Review of nanobody substitutions against an Aeromonas WYL domain-containing protein

The nanobody covered a surface formed by the helices and tail at the C-terminal end of the target sequence, together with neighbouring strands rich in charged side chains. The target was a WYL domain-containing protein from Aeromonas, possibly a single domain of it. Every structure and binding outcome here came from computation, not experiment.

Target sequence: MDVLAAICRAIHTKHPVAIRYHSMSSGKSERVIVPFTLIDTGLRWHVRDFDRKSSEFRDFVIMRIEALTLLDEDLKANERPDKDIQWTASLS

Starting nanobody: QVQLQESGGGLVQAGGSLRLSCAASGNISSNDPMGWYRQAPGKEREFVAGIRRGRTNYADSVKGRFTISRDNAKNTVYLQMNSLKPEDTAVYYCAAYSSLDLRNYWGQGTQVTVSS

Folding the sequences together gives this model.
């Protein structure tokens, strides 16, 4: 499954996703993220998400996501995009 | 790293006004989003107002009464709160996203109490 298409589906259906991610600073890791938008930086696509591993809203580079599994789990209140100032300040 | 320091909270009668300030220092640029959240006792923290690149955004409950603004030279964001109501009583938190750190930061909060 194409990672970009799977992320778009997860955003639309509001599902967490388990991913393997290659971090420039810490190497490969597995984590569950709650994605809610894509960002085109002009150079690379990023996903904005709540990262359950760090308990923070993060950007991840789409090209560094190596595996993806959608999870059939409910989202928590602290994972919703209205809690992310980057998201809420960008709404018009 | 970003540090956010709120000020300007206090006690005010309904119908009154307050102005909150949030001074930011560290890895933050004038284009990075900043804003305000609030949390009343027993409730979830909720979005109040945000500003990014001169564009403003407000929660429906505060539109027309609150105004967010930013002084980029001072890296300071302000929340002018007019026509205050008892339901505006909450701890108000400054929030910012650092594009350099790719992280959100929060202030310690400032109490606003609106008496009837």
């Amino acid at each position: 499954m194409d990672v970009l298409a799977a992320i778009c589906r997860a955003i639309h259906t509001k599902h967490p996703v388990a991913i393997r991610y290659h971090s420039m600073s810490s190497g490969k890791s597995e984590r569950v993220i709650v994605p809610f938008t894509l960002i085109d930086t002009g150079l690379r696509w990023h996903v904005r998400d709540f990262d359950r591993k760090s308990s923070e809203f993060r950007d991840f580079v789409i090209m560094r996501i190596e595996a993806l599994t959608l999870l059939d789990e409910d989202l928590k209140a602290n994972e919703r995009p209205d809690k992310d100032i980057q998201w809420t300040a960008s709404l018009s | 790293q970003v540090q956010l320091q709120e000020s300007g909270g206090g006690l005010v009668q309904a119908g009154g006004s307050l102005r909150l300030s949030c001074a930011a220092s560290g890895n933050i640029s004038s284009n990075d989003p900043m804003g305000w959240y609030r949390q009343a006792p027993g409730k979830e923290r909720e979005f109040v107002a945000g500003i990014r690149r001169g564009r403003t955004n407000y929660a429906d409950s505060v539109k027309g009464r609150f105004t967010i603004s930013r002084d980029n030279a001072k890296n300071t964001v302000y929340l002018q709160m007019n026509s205050l109501k008892p339901e505006d009583t909450a701890v108000y938190y400054c929030a910012a996203y650092s594009s350099l750190d790719l992280r959100n930061y929060w202030g310690q909060g400032t109490q606003v109490t609106v008496s009837s």

Numbering runs sequentially along each chain rather than following an antibody scheme. All substitutions were in the binder, and each mutant was compared with the parent, meaning the best design up to that point.

Mutant 1. Alanine 95 to isoleucine changed a CDR3 residue that rested against the target's Ile85. The prediction was that, should it be adopted, the target would be held far more weakly. No reliable complex emerged, perhaps because the branched side chain took up room that Ile85 needed. The starting design remained the parent.

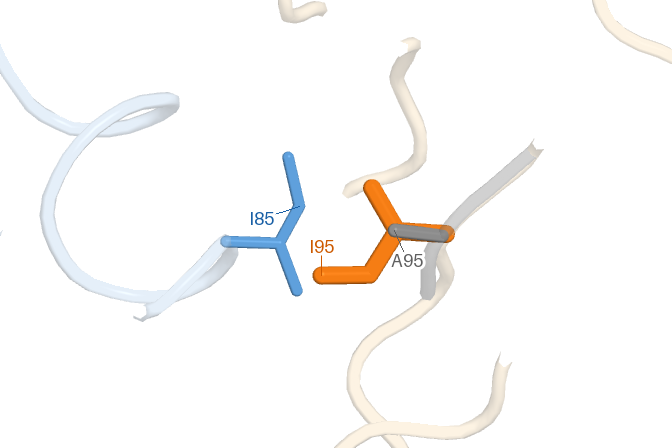
Alanine 95 to isoleucine, overlaid on the parent's pose beside target Ile85, with the old side chain gray, the new one orange and the target blue. Here and below, any dashes link polar atoms that lie close in one sampled model; the text goes by what most predictions agree on, which may be fewer bonds.

Mutant 2. Arginine 52 to lysine in CDR2 came with tyrosine 97 to phenylalanine in CDR3. The arginine had lain against target Ala89, and the tyrosine against target Arg48 and Gln86. The pair was a predicted gain for binding and was carried forward. Lys52 hydrogen-bonded to target Ser90, while Phe97 kept both ring contacts, suggesting that the hydroxyl was dispensable. Neither substitution could be credited alone.

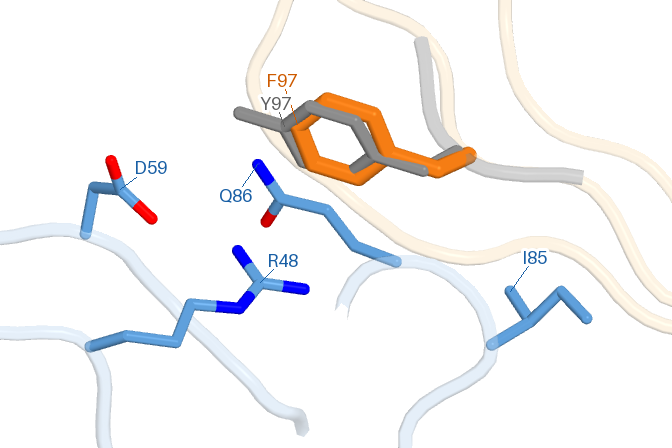
Tyrosine 97 to phenylalanine, with target Arg48, Asp59, Ile85 and Gln86.

Mutant 3. Phenylalanine 97 to threonine removed the ring lying against target Arg48 and Gln86. This mutant was predicted to bind more avidly than the parent, and replaced it. Thr97 retained contact with Gln86 and hydrogen-bonded to its backbone, and the binder's Pro33 regained contact with that glutamine. The smaller side chain may have let the loops settle around it.

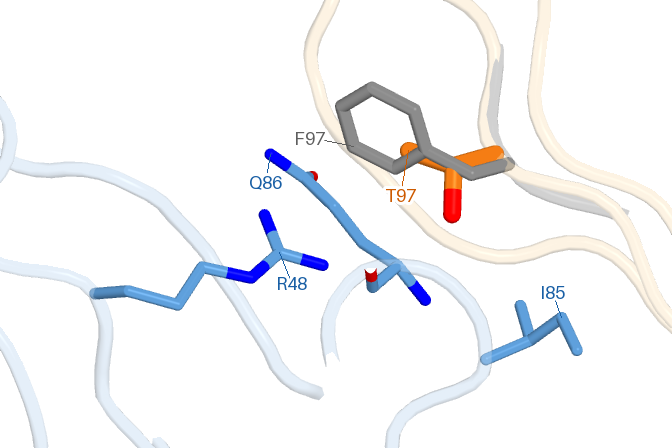
Phenylalanine 97 to threonine, with target Arg48, Ile85 and Gln86.

Mutant 4. This combined arginine 55 to glutamine, alanine 96 to leucine, leucine 102 to isoleucine and arginine 103 to leucine. Arg55 and Ala96 had only grazed target Ser92 and Ile85, respectively. Leu102 had contacted target Asp59 and bonded through its backbone to target Arg48, while Arg103 had formed a salt bridge with target Glu56. What happened to predicted binding was that it fell steeply. The model found no dependable placement, with the loss of the salt bridge one possible cause.

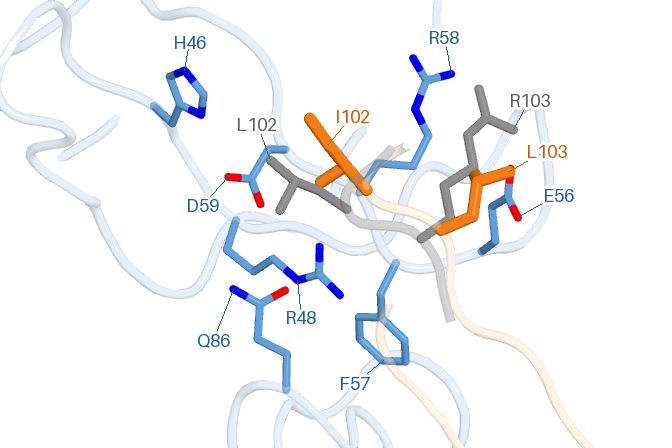
Leucine 102 to isoleucine and arginine 103 to leucine, overlaid on the parent's pose near target Arg48, Glu56, Arg58 and Asp59.

Mutant 5. The substitutions were glycine 35 to tryptophan, arginine 55 to tyrosine, alanine 96 to methionine and arginine 103 to asparagine. Gly35 and Ala96 had brushed target Ile85, Arg55 had skimmed target Ser92, and Arg103 had paired with target Glu56. In summary, the predicted direction of binding was sharply downward. The binder could not be positioned reliably, and either crowding at Ile85 or the missing charge could have been responsible.

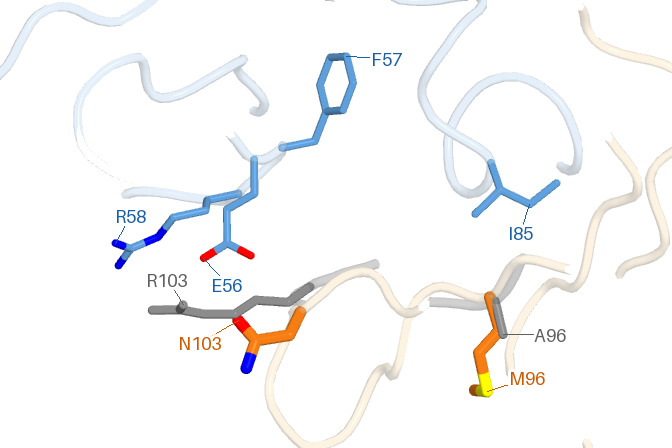
Arginine 103 to asparagine and alanine 96 to methionine, overlaid on the parent's pose near target Glu56, Arg58 and Ile85.

Mutant 6. Proline 33 to leucine, glycine 50 to threonine, arginine 55 to serine and asparagine 104 to tyrosine came together. On the target, Pro33 had touched Gln86, Gly50 had grazed Ile85 and Ala89, Arg55 had brushed Ser92, and Asn104 had hydrogen-bonded to Arg48 and Asp84. Should these be adopted, the target was expected to be held far more weakly. No credible arrangement resulted, possibly because a ring could not reproduce the bonds of the compact amide.

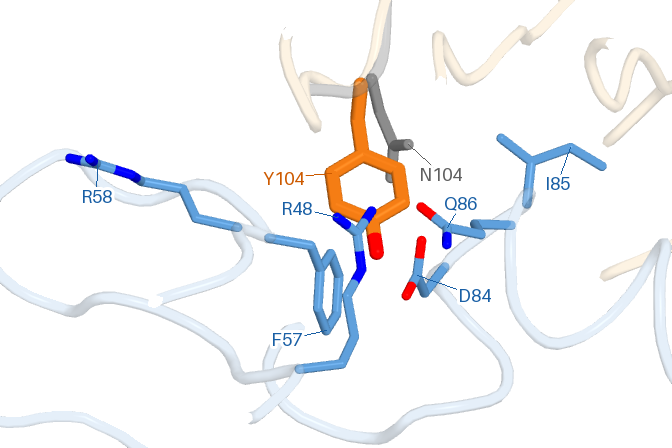
Asparagine 104 to tyrosine, overlaid on the parent's pose near target Arg48, Asp84 and Gln86.

Mutant 7. Leucine 102 to tyrosine altered the residue that lay against target Asp59 and made a backbone bond to target Arg48. It was a predicted loss for binding and was dropped. Tyr102 kept both interactions and also reached target His46, so the contacts did not explain the decline.

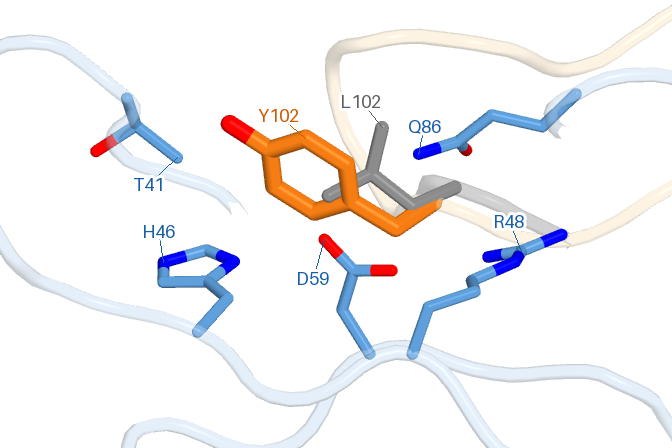
Leucine 102 to tyrosine, with target His46, Arg48 and Asp59.

Mutant 8. This joined methionine 34 to leucine, asparagine 57 to serine, threonine 97 to serine and asparagine 104 to phenylalanine. Met34 had grazed target Ile85, and the other three had hydrogen-bonded to the target: Asn57 to the Thr88 backbone, Thr97 to the Gln86 backbone, and Asn104 to Arg48 and Asp84. The mutant was predicted to bind far less avidly than the parent. Its placement was uncertain, plausibly because several polar contacts were disturbed at once.

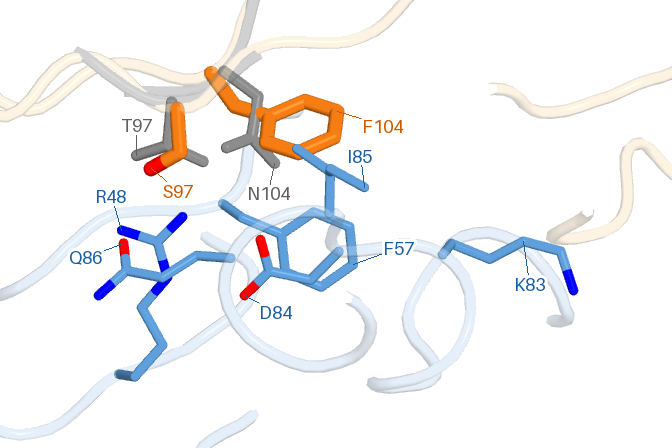
Asparagine 104 to phenylalanine and threonine 97 to serine, overlaid on the parent's pose near target Arg48, Asp84 and Gln86.

Mutant 9. Glycine 50 to lysine accompanied asparagine 57 to aspartate, threonine 97 to valine and leucine 102 to asparagine. Gly50 had sat near target Ile85 and Ala89, Asn57 and Thr97 had bonded to the target backbone, and Leu102 had met target Arg48 and Asp59. Predicted binding went down heavily. No trustworthy complex formed, perhaps because aspartate lacks the hydrogen-bond donor of asparagine, though the cause was not isolated.

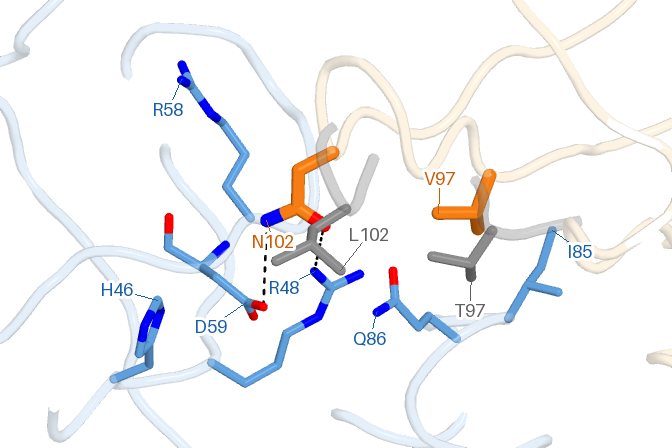
Leucine 102 to asparagine and threonine 97 to valine, with target Arg48, Asp59 and Gln86.

Mutant 10. This comprised aspartate 32 to asparagine, lysine 52 to isoleucine, asparagine 57 to aspartate and threonine 97 to arginine. Asp32 had no steady partner, Lys52 now only brushed target Ala89 and Ser90, and Asn57 and Thr97 had bonded to target Thr88 and Gln86, respectively. The computed direction for binding was strongly downward. The pose was unresolved, perhaps because charged side chains suited neither 57 nor 97.

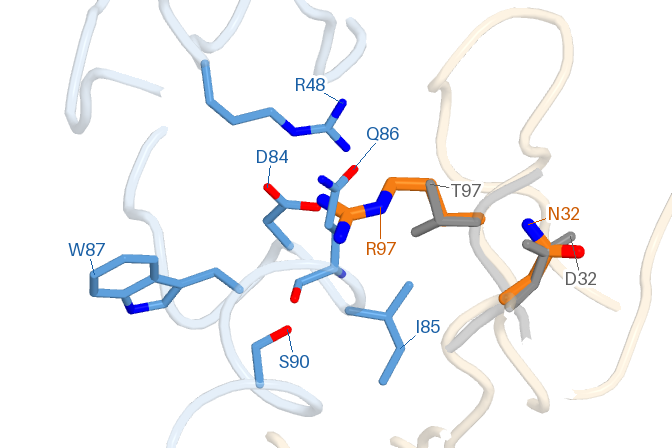
Threonine 97 to arginine and aspartate 32 to asparagine, overlaid on the parent's pose near target Arg48, Gln86 and Trp87.

Mutant 11. Arginine 103 to asparagine was tried alone. The arginine had lain along target Glu56 and Arg58, forming a salt bridge with the first despite the like charge of the second. Should it be replaced this way, the target was predicted to be held far more weakly. No dependable pose remained, suggesting that the long, positive side chain anchored CDR3. This substitution could by itself have accounted for mutant 5.

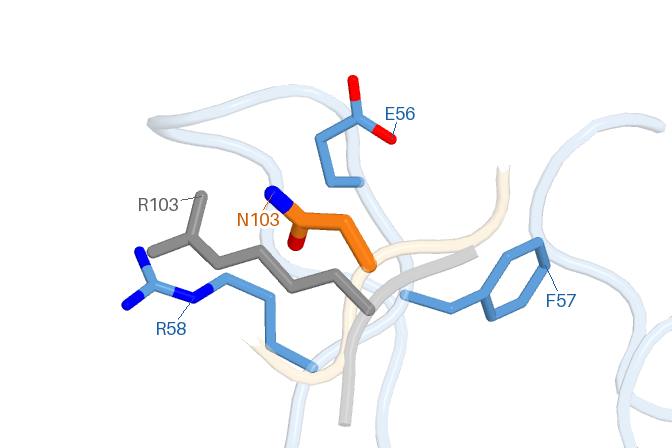
Arginine 103 to asparagine, with target Glu56, Phe57 and Arg58.

Mutant 12. Threonine 97 to arginine, on its own, replaced a hydrogen-bond partner of the target's Gln86 backbone. It was a large predicted loss for binding, and the complex was poorly defined. Aromatic rings had fitted here earlier, so positive charge near target Arg48 seemed a likelier cause than bulk alone.

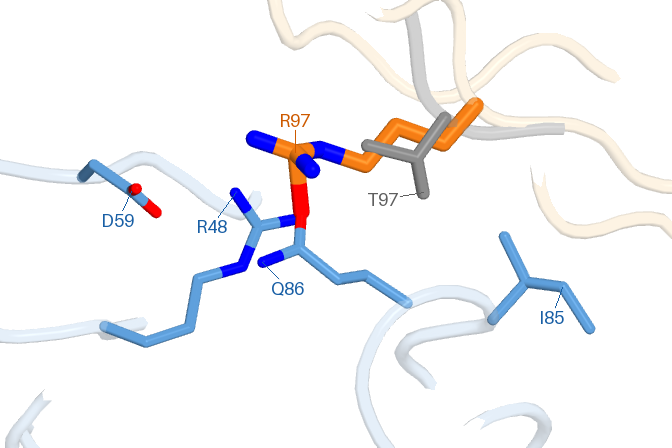
Threonine 97 to arginine, with target Arg48, Asp59, Ile85 and Gln86.

Mutant 13. Asparagine 57 to glutamate changed the CDR2 residue bonded to the target's Thr88 backbone. The mutant was expected to bind much less avidly than the parent. It gave no convincing pose, possibly because a carboxylate cannot donate a hydrogen bond to a backbone carbonyl. The same reasoning would apply to the aspartate in mutants 9 and 10.

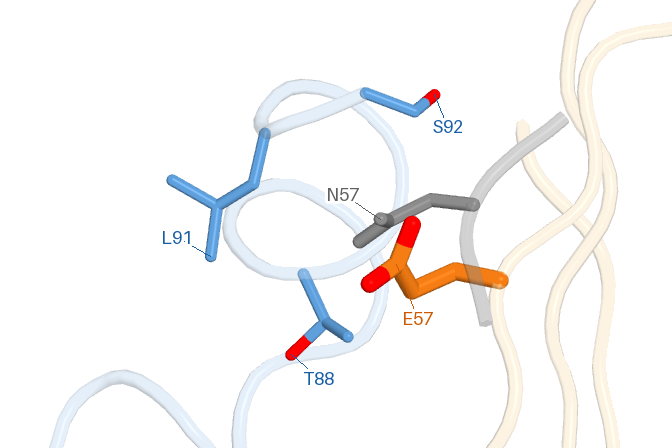
Asparagine 57 to glutamate, with target Thr88, Leu91 and Ser92.

Mutant 14. Asparagine 104 to aspartate altered the amide that bridged target Arg48 and Asp84. What happened to modelled binding was that it dropped a long way, leaving no reliable placement. Although aspartate has nearly the same shape and could suit Arg48, it probably repelled Asp84 and could no longer donate a hydrogen bond to it.

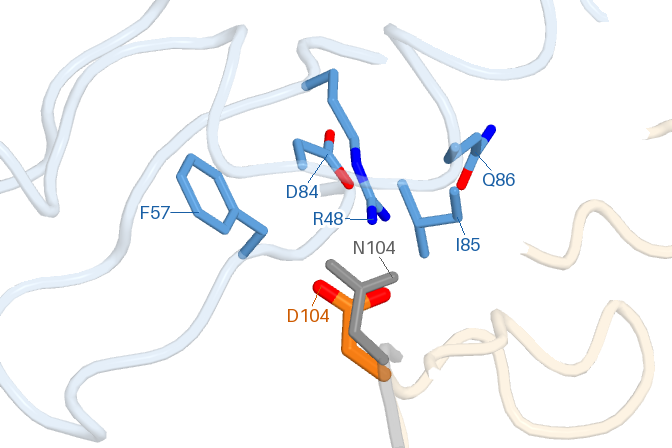
Asparagine 104 to aspartate, overlaid on the parent's pose near target Arg48 and Asp84.

Mutant 15. This combined proline 33 to alanine, isoleucine 51 to valine, threonine 97 to glycine and leucine 102 to tyrosine. Pro33 and Thr97 had contacted target Gln86, Ile51 had grazed target Ala89, and Leu102 had met target Arg48 and Asp59. In summary, the predicted direction of binding was upward, and all four were carried forward. Ala33 rested on target Ile85, Val51 still grazed Ala89, Gly97 made only light contact, and Tyr102 added target His46. New backbone-mediated hydrogen bonds joined the binder's Lys52 and Ser98 to target Gln86, and its Asn57 to target Leu91, although its Tyr37 lost a bond to target Thr88. Smaller side chains may have allowed a closer fit. Tyr102 alone had been unfavorable, so the gain apparently depended on the accompanying substitutions.

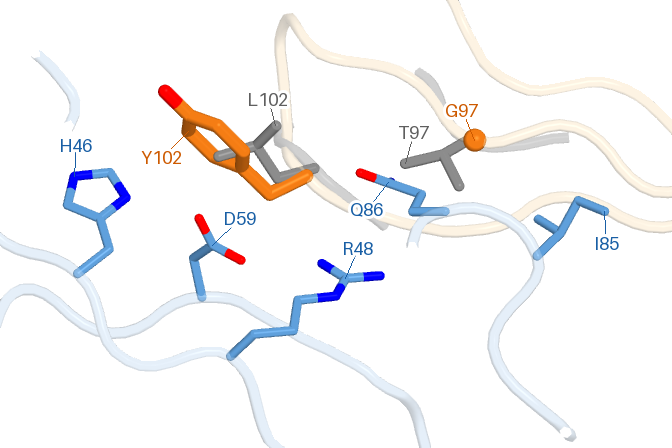
Leucine 102 to tyrosine and threonine 97 to glycine, with target His46, Arg48, Asp59, Ile85 and Gln86.

Mutant 16. Tyrosine 102 to tryptophan enlarged the ring that touched target His46 and Asp59. Should it be adopted, the target was expected to be held more weakly. Trp102 kept the Asp59 contact and the backbone bond to target Arg48 but lost His46. The binder's Asn104 lost a bond to target Gln86, while its Tyr37 gained bonds to target Asp84 and Thr88. The larger ring may have shifted CDR3, and it was not retained.

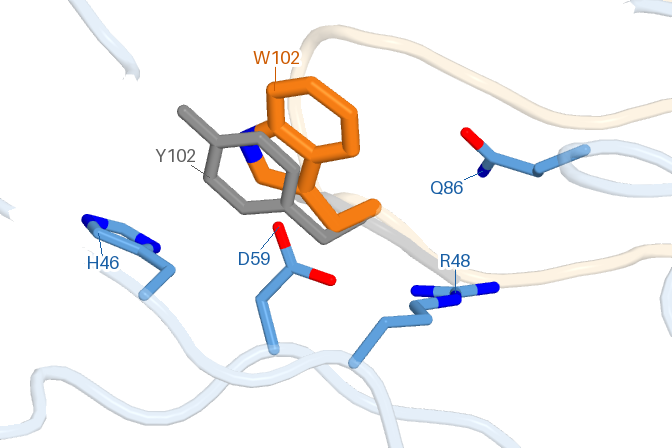
Tyrosine 102 to tryptophan, with target His46, Arg48, Asp59 and Gln86.

Mutant 15 was the best design overall, with a confidently modelled interface and far better predicted binding than the start. It carried Ala33, Val51, Lys52, Gly97 and Tyr102.

Final nanobody: QVQLQESGGGLVQAGGSLRLSCAASGNISSNDAMGWYRQAPGKEREFVAGVKRGRTNYADSVKGRFTISRDNAKNTVYLQMNSLKPEDTAVYYCAAGSSLDYRNYWGQGTQVTVSS

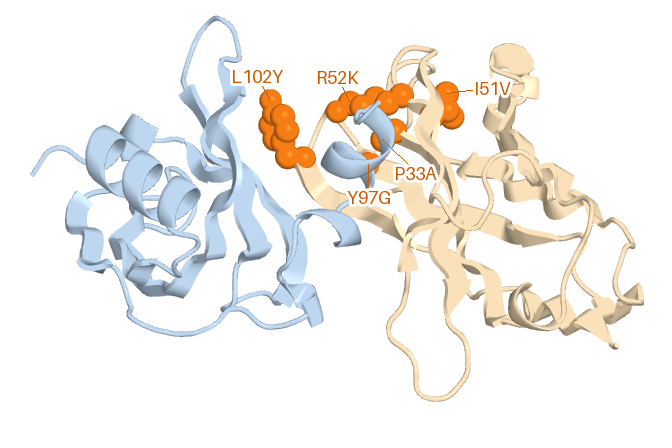
The final complex, with the target pale blue, the binder pale orange and the side chains that differ from the start as orange spheres.

The predictions favored a binder with arginine at 103 facing target Glu56, and neutral amides at 104, between target Arg48 and Asp84, and at 57, against the target backbone at Thr88 and Leu91. They favored small residues around target Ile85 and Gln86, namely alanine at 95 and threonine or, in combination, glycine at 97. Tyrosine at 102 was favored only alongside the smaller residues at 33, 51 and 97. The binder's framework also carried the modelled interface, although these positions were never varied: Tyr37 lay against target Lys83 and Ile85, Glu44 paired with target Arg80 and Lys83, and Phe47 covered target Thr88. The predictions argued against added bulk at 95, arginine at 97, tryptophan at 102, acidic residues at 57 or 104, and giving up Arg103.